An aspartate in a loop of a bacterial BrnT family toxin sat among three serines and two aromatic rings of the antibody Fv designed to bind it. Beside that polar loop, the toxin's strands offered a largely hydrophobic patch and a lysine.

The target sequence: MKIAGFDWDEGNWPKCGKHGVSRDEIEQVLLGTPAVMPDSTQDEPRMRAIGKTDVGRYAFLVFMLRKKDEKTWLRPISARYMHQKEVSHYENQI

The starting Fv: VH: QVQLQQSGPRLVRPSQTLSLTCAISGDSVTDVIVYWSWIRQSPSRGLEWLGRTYLILKWYNDYAVSVKSRITVNPDTSRNQFTLQLNSVTPEDTALYYCARAGDNPDSYSSSLFHYWGQGTLVTVSS VL: QSALTQPASVSGSPGQSITISCTGTSSNIGGNNYVNWYQQHPDKAPKVLLYEVSKRASGVSSRFSGSKSGNTASLTISGLQAEDQADYHCSSFARGDGVVFGGGTKLTVL

All structures and effects on binding described here came from computational prediction, and none was measured in a laboratory. Residues are numbered sequentially along each chain, without an antibody numbering scheme. Antibody residues are marked heavy-chain or light-chain.

The aspartate was target D43, and the serines were heavy-chain S110, S111 and S112 in CDR-H3. Light-chain Y34 and F93 lay against the same loop, while CDR-H1 and CDR-H2 covered the strands. Each variant was built on, and compared with, the best design up to that point, called the parent sequence.

Heavy-chain D104G, in CDR-H3, gave a predicted loss. The aspartate had rested against target K67 and formed a salt bridge with it. Glycine has no side chain to pair with a lysine and also loosens the backbone. Either could have mattered, but the variant could not be placed reliably on the target.

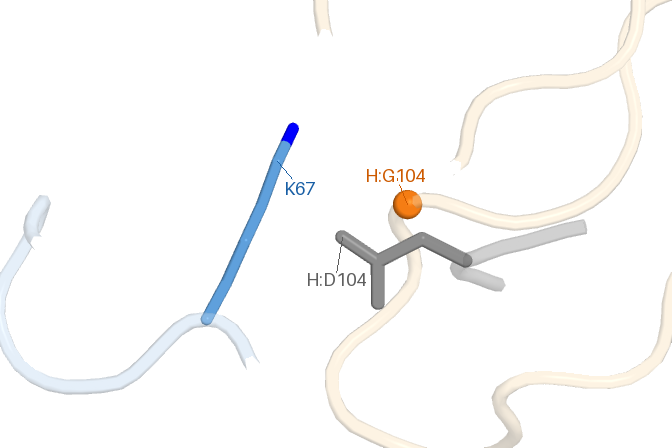
Heavy-chain D104G beside target K67, with the old side chain in gray, the new residue in orange and the target in blue. The close-ups each come from a single predicted structure, whose polar contacts are dashed; the discussion ignores those that don't recur across predictions.

In CDR-H1, heavy-chain I33L led to a predicted loss. The isoleucine had nestled against target P45, L65 and K67, and no dependable arrangement emerged with leucine. Since the two side chains are equal in size and similarly hydrophobic, the result suggests that the position of the branch matters here.

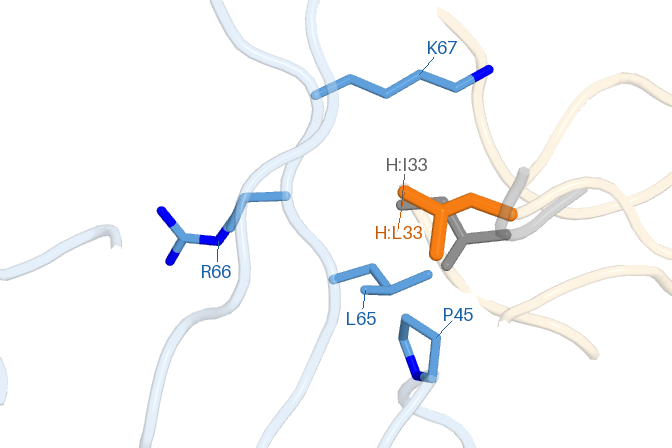
Heavy-chain I33L among target P45, L65, R66 and K67.

Heavy-chain S111R, in CDR-H3, produced a predicted gain. The serine had hydrogen-bonded to target D43. Arginine kept a backbone hydrogen bond to that residue, lay against it and formed a salt bridge with it, while also bonding to the backbone of target Q42. A long, positive side chain with several hydrogen-bond donors plausibly suits an acidic loop with accessible carbonyls. This variant became the parent sequence.

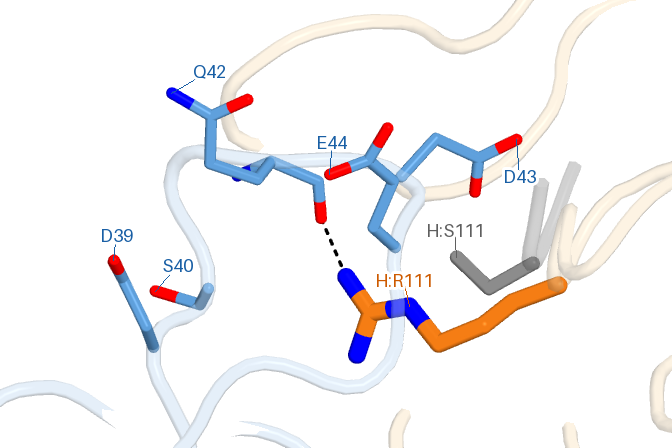
Heavy-chain S111R with target D39, S40, Q42, D43 and E44.

Pairing heavy-chain S112Y with light-chain F93Q brought a large predicted loss. The serine had hydrogen-bonded to target D43, and the CDR-L3 phenylalanine had covered target T41, Q42 and D43. The new complex was too uncertain to read. One mutation added bulk and the other removed a ring, and this variant could not separate their effects.

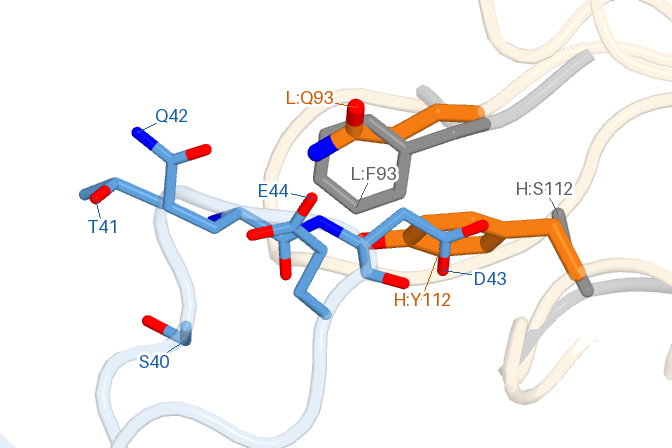
Heavy-chain S112Y and light-chain F93Q, laid onto the earlier design's pose, near target S40 through E44.

Heavy-chain S112K caused a large predicted loss on its own. The serine's hydrogen bonding to target D43 gave way to a complex with no trustworthy geometry. Lysine might look like a natural partner for aspartate, but opposite charges help only if the side chain fits. This position probably needs a short hydrogen-bonding group.

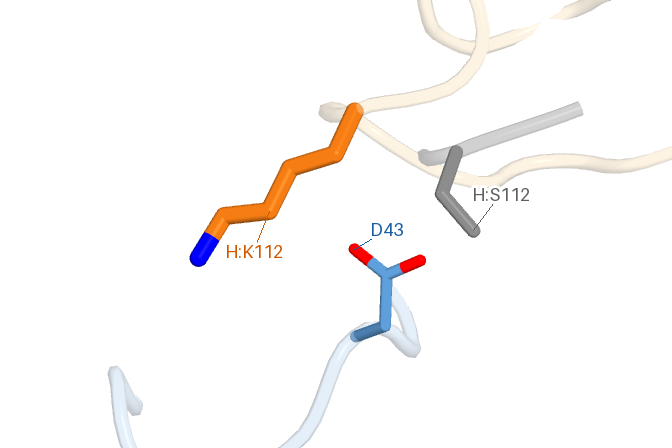
Heavy-chain S112K next to target D43.

With heavy-chain R111H, the result was a large predicted loss. Arginine had engaged both target D43 and the backbone of target Q42, whereas the histidine variant found no convincing placement. Histidine is shorter, stiffer and mostly uncharged at neutral pH, so it likely could not reproduce that reach or the salt bridge.

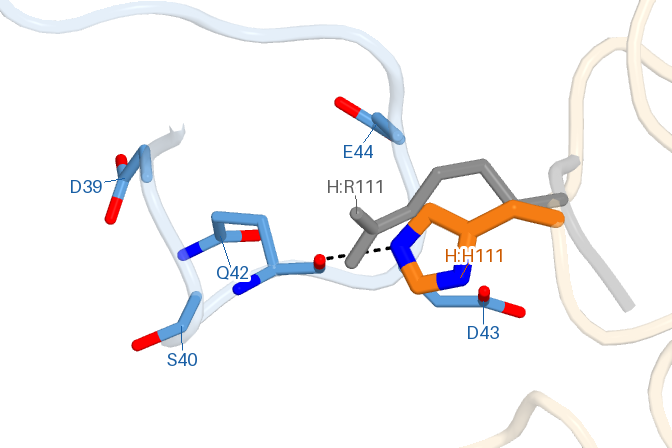
Heavy-chain R111H facing target D39, S40, Q42, D43 and E44.

The heavy-chain double mutation Y35T/R111T came out as a large predicted loss. The CDR-H1 tyrosine had only grazed target P45, while the arginine had held target Q42 and D43. No contacts could be assigned with confidence afterward. Losing the arginine is a tempting explanation, but the tyrosine may have supported the antibody's own loops, and neither threonine was tested alone.

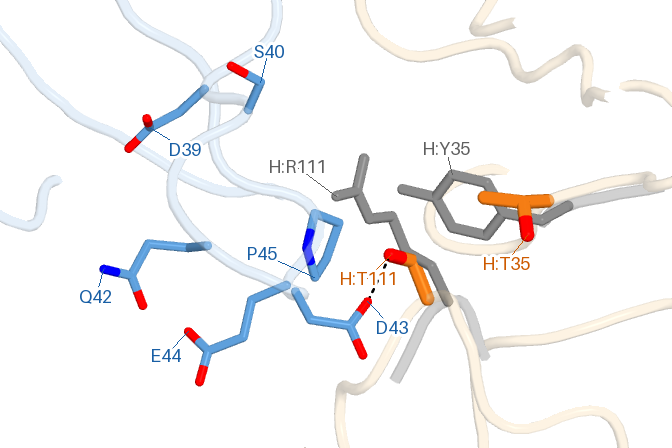
Heavy-chain Y35T/R111T with the target loop, including Q42, D43, E44 and P45.

Light-chain F93T resulted in a large predicted loss. The phenylalanine had spanned target T41, Q42 and D43, and without it the binding geometry was unresolved. Even a polar loop presents flat peptide bonds and carbon atoms for a ring to lie on, and threonine was probably too short to cover them.

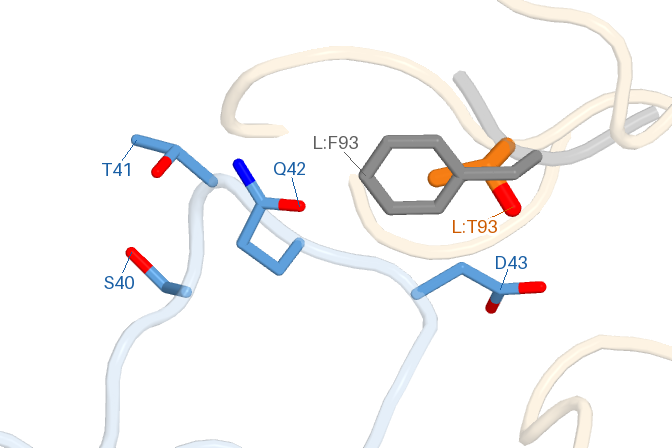
Light-chain F93T alongside target S40, T41, Q42 and D43.

For heavy-chain I33D, the predicted loss was large. Isoleucine had touched target P45, L65 and K67, and the aspartate variant had no well-defined position on the toxin. Despite the nearby lysine, this spot is largely nonpolar. The cost of burying a charge there may explain why aspartate fared worse than leucine had.

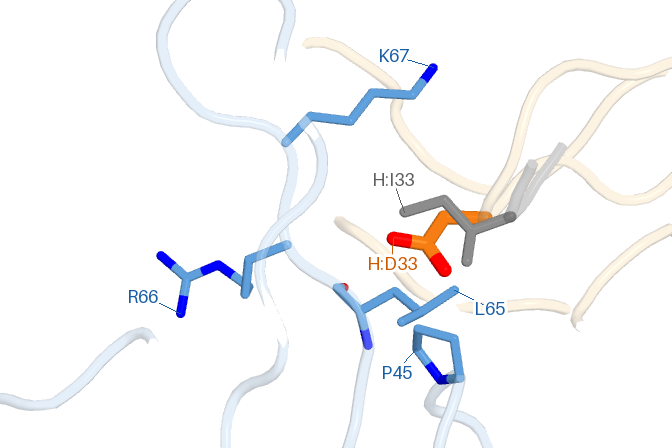
Heavy-chain I33D with target P45, L65, R66 and K67.

Heavy-chain D104Q registered a predicted loss. Glutamine still leaned on target K67, but the salt bridge was gone, as was a backbone hydrogen bond between heavy-chain V32 and that lysine. Together with the glycine result, this suggests that the negative charge mattered and that contact alone could not replace it.

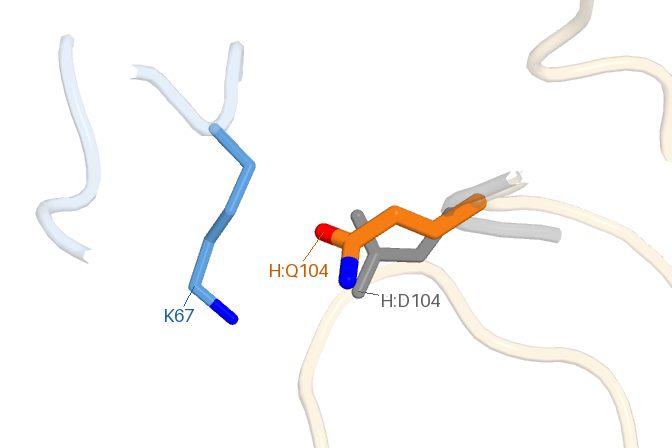
Heavy-chain D104Q beside target K67.

In CDR-H2, heavy-chain Y60V yielded a large predicted loss. The tyrosine had lain against target P38 and M47 and hydrogen-bonded to the backbone of target V36. With valine, the prediction did not settle on a credible complex. Valine is hydrophobic, but it presumably lacked the reach and surface of a ring.

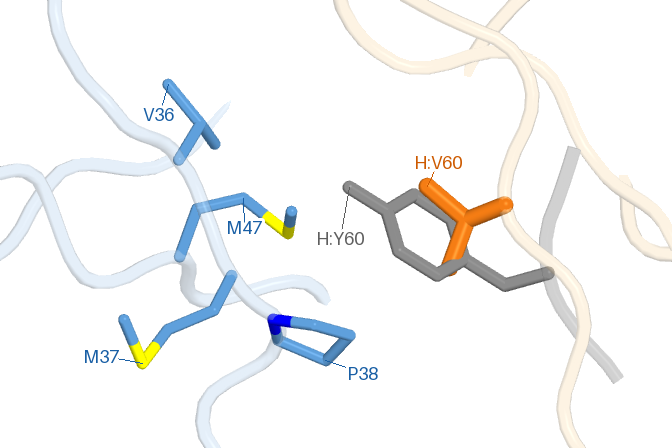
Heavy-chain Y60V near target V36, M37, P38 and M47.

Heavy-chain V32A, in CDR-H1, showed a predicted loss. Valine had contacted target M1 and made a backbone hydrogen bond with target K67, whereas alanine only brushed the lysine. Neighboring heavy-chain I33 picked up a contact with target R66, which evidently did not compensate. The valine's bulk may have helped hold this stretch of backbone in place.

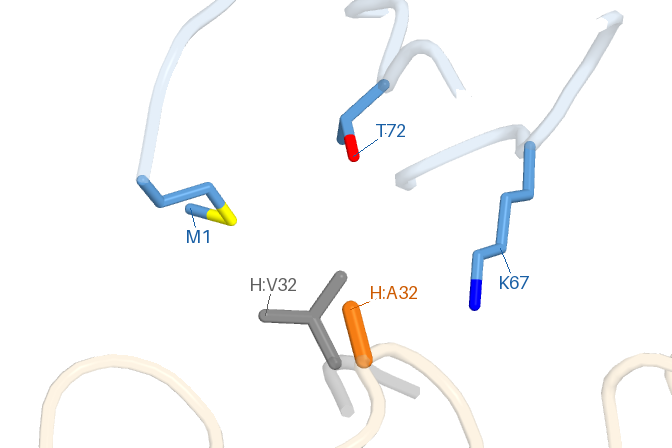
Heavy-chain V32A with target M1, K67 and T72.

Heavy-chain Y60W gave a predicted gain. Tryptophan gave up the tyrosine's hydrogen bond to the target V36 backbone, but kept the contacts with target P38 and M47 and spread onto V36 and M37. Heavy-chain I33 also came to touch target R66. With valine far behind tyrosine and tryptophan ahead, broad coverage of this strand seemed to matter more than the hydrogen bond. The mutation joined heavy-chain S111R in the parent sequence.

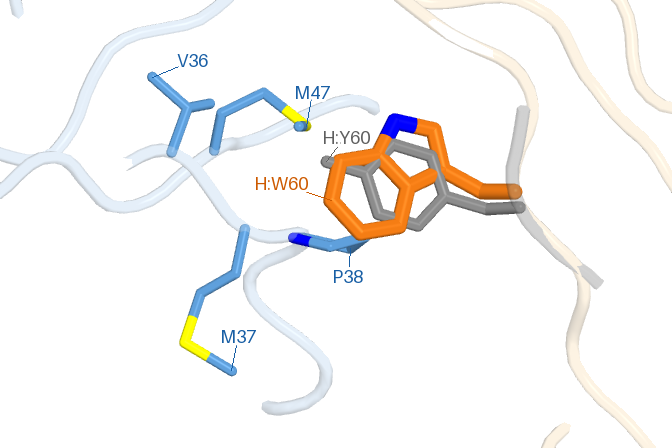
Heavy-chain Y60W near target V36, M37, P38 and M47.

Heavy-chain V34I/L57F brought a predicted gain. At heavy-chain position 34, in CDR-H1, both side chains only skimmed target K67. In CDR-H2, the leucine had contacted target V36 and F63 in the parent sequence, and phenylalanine reached target M1 as well. Elsewhere, heavy-chain Y109 gained a hydrogen bond to target R66, while heavy-chain W60 lost touch with target V36 and M47. A ring could fill this hydrophobic patch more fully, but neither mutation was tested separately, so the gain belongs to the pair. Both were carried into the parent sequence.

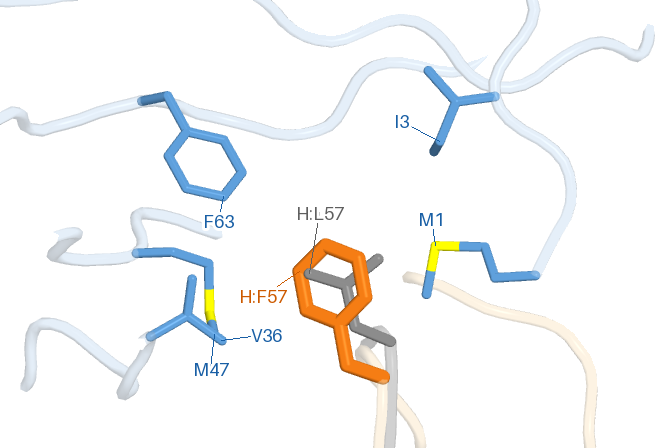
Heavy-chain L57F among target M1, I3, V36, M47 and F63.

Light-chain F93K ended in a predicted loss. Lysine kept the contacts with target Q42 and D43 and added a hydrogen bond to the target S40 backbone, but no longer covered target T41. Light-chain Y34 also lost its packing and hydrogen bond with target E44, and heavy-chain V32 lost its backbone bond to target K67. A long side chain seemed to replace the ring better than threonine had, though only in part.

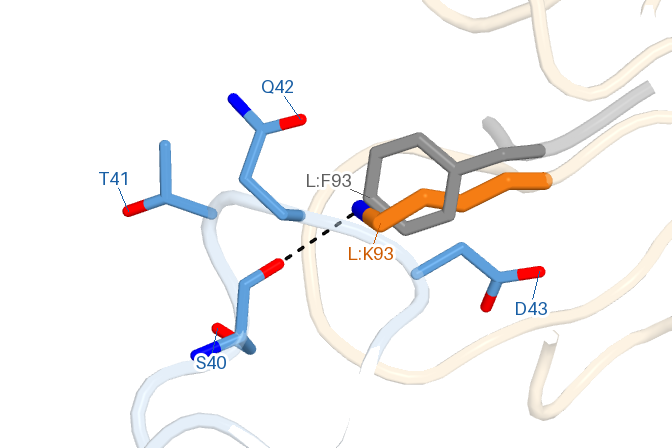
Light-chain F93K alongside target S40, T41, Q42 and D43.

Light-chain D97E, in CDR-L3, left predicted binding essentially unchanged. Neither residue made a lasting contact with the toxin, which fits a neutral result for a swap that keeps the charge. Heavy-chain W60 regained its contact with target M47 without any clear benefit, and the parent sequence stayed as it was.

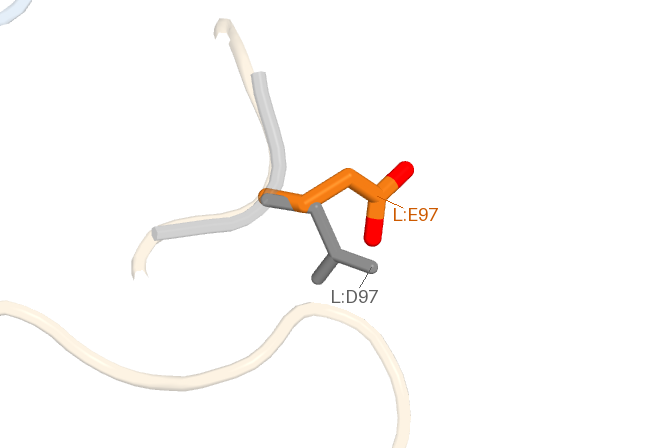
Light-chain D97E, with no target residue close enough to be drawn.

Heavy-chain R111G led to a predicted loss. Glycine retained a backbone hydrogen bond to target D43, but lost the salt bridge, the bond to target Q42 and the packing against target D43 and E44. The surroundings shifted too. Heavy-chain R52 formed its own salt bridge with target D43, heavy-chain I56 and W60 reached target P45 and V36 respectively, and heavy-chain Y109 lost its hydrogen bond to target R66. The substitute salt bridge may have softened the loss relative to histidine, although those variants had different parent sequences.

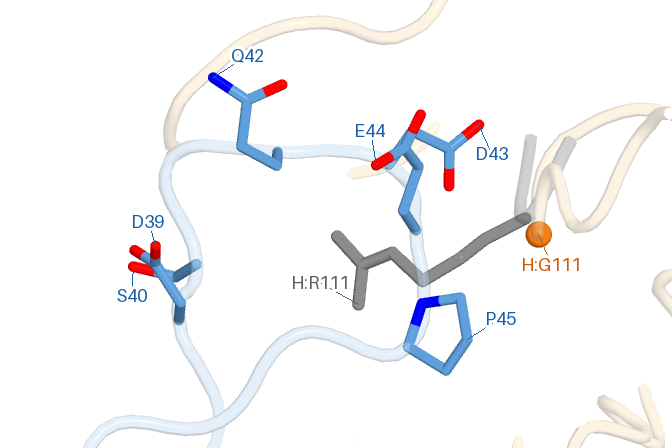
Heavy-chain R111G with target D39, S40 and Q42 through P45.

The best design overall carried heavy-chain V34I/L57F/Y60W/S111R and an unchanged light chain. It showed a large predicted gain over the start, with an interface modelled at moderate confidence.

Its sequence: VH: QVQLQQSGPRLVRPSQTLSLTCAISGDSVTDVIIYWSWIRQSPSRGLEWLGRTYLIFKWWNDYAVSVKSRITVNPDTSRNQFTLQLNSVTPEDTALYYCARAGDNPDSYSRSLFHYWGQGTLVTVSS VL: QSALTQPASVSGSPGQSITISCTGTSSNIGGNNYVNWYQQHPDKAPKVLLYEVSKRASGVSSRFSGSKSGNTASLTISGLQAEDQADYHCSSFARGDGVVFGGGTKLTVL

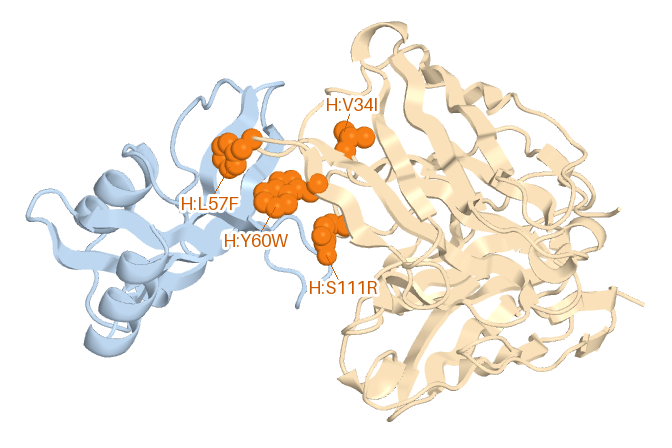
The whole final complex, with the target in pale blue, the antibody in pale orange and the side chains that differ from the start as orange spheres.

At the acidic loop around target D43, the predictions favored arginine at heavy-chain 111, a small hydrogen-bonding serine at heavy-chain 112 and a phenylalanine ring at light-chain 93. Heavy-chain S110 and Y109 and light-chain Y34 also contacted this loop, but were never varied. On the hydrophobic strands, the preference was for large aromatics: tryptophan at heavy-chain 60 and, tested only together with heavy-chain V34I, phenylalanine at heavy-chain 57. Around target K67, it was for the negative charge of heavy-chain D104 and the beta-branched side chains of heavy-chain V32 and I33.

The predictions argued against shrinking the contact rings, removing either tested salt bridge, or adding a charge simply because an opposite one lay nearby, as at heavy-chain 33 and 112. They favored a binder that covers the toxin's strands with well-fitted nonpolar side chains and places charges only where they have the room and reach to pair.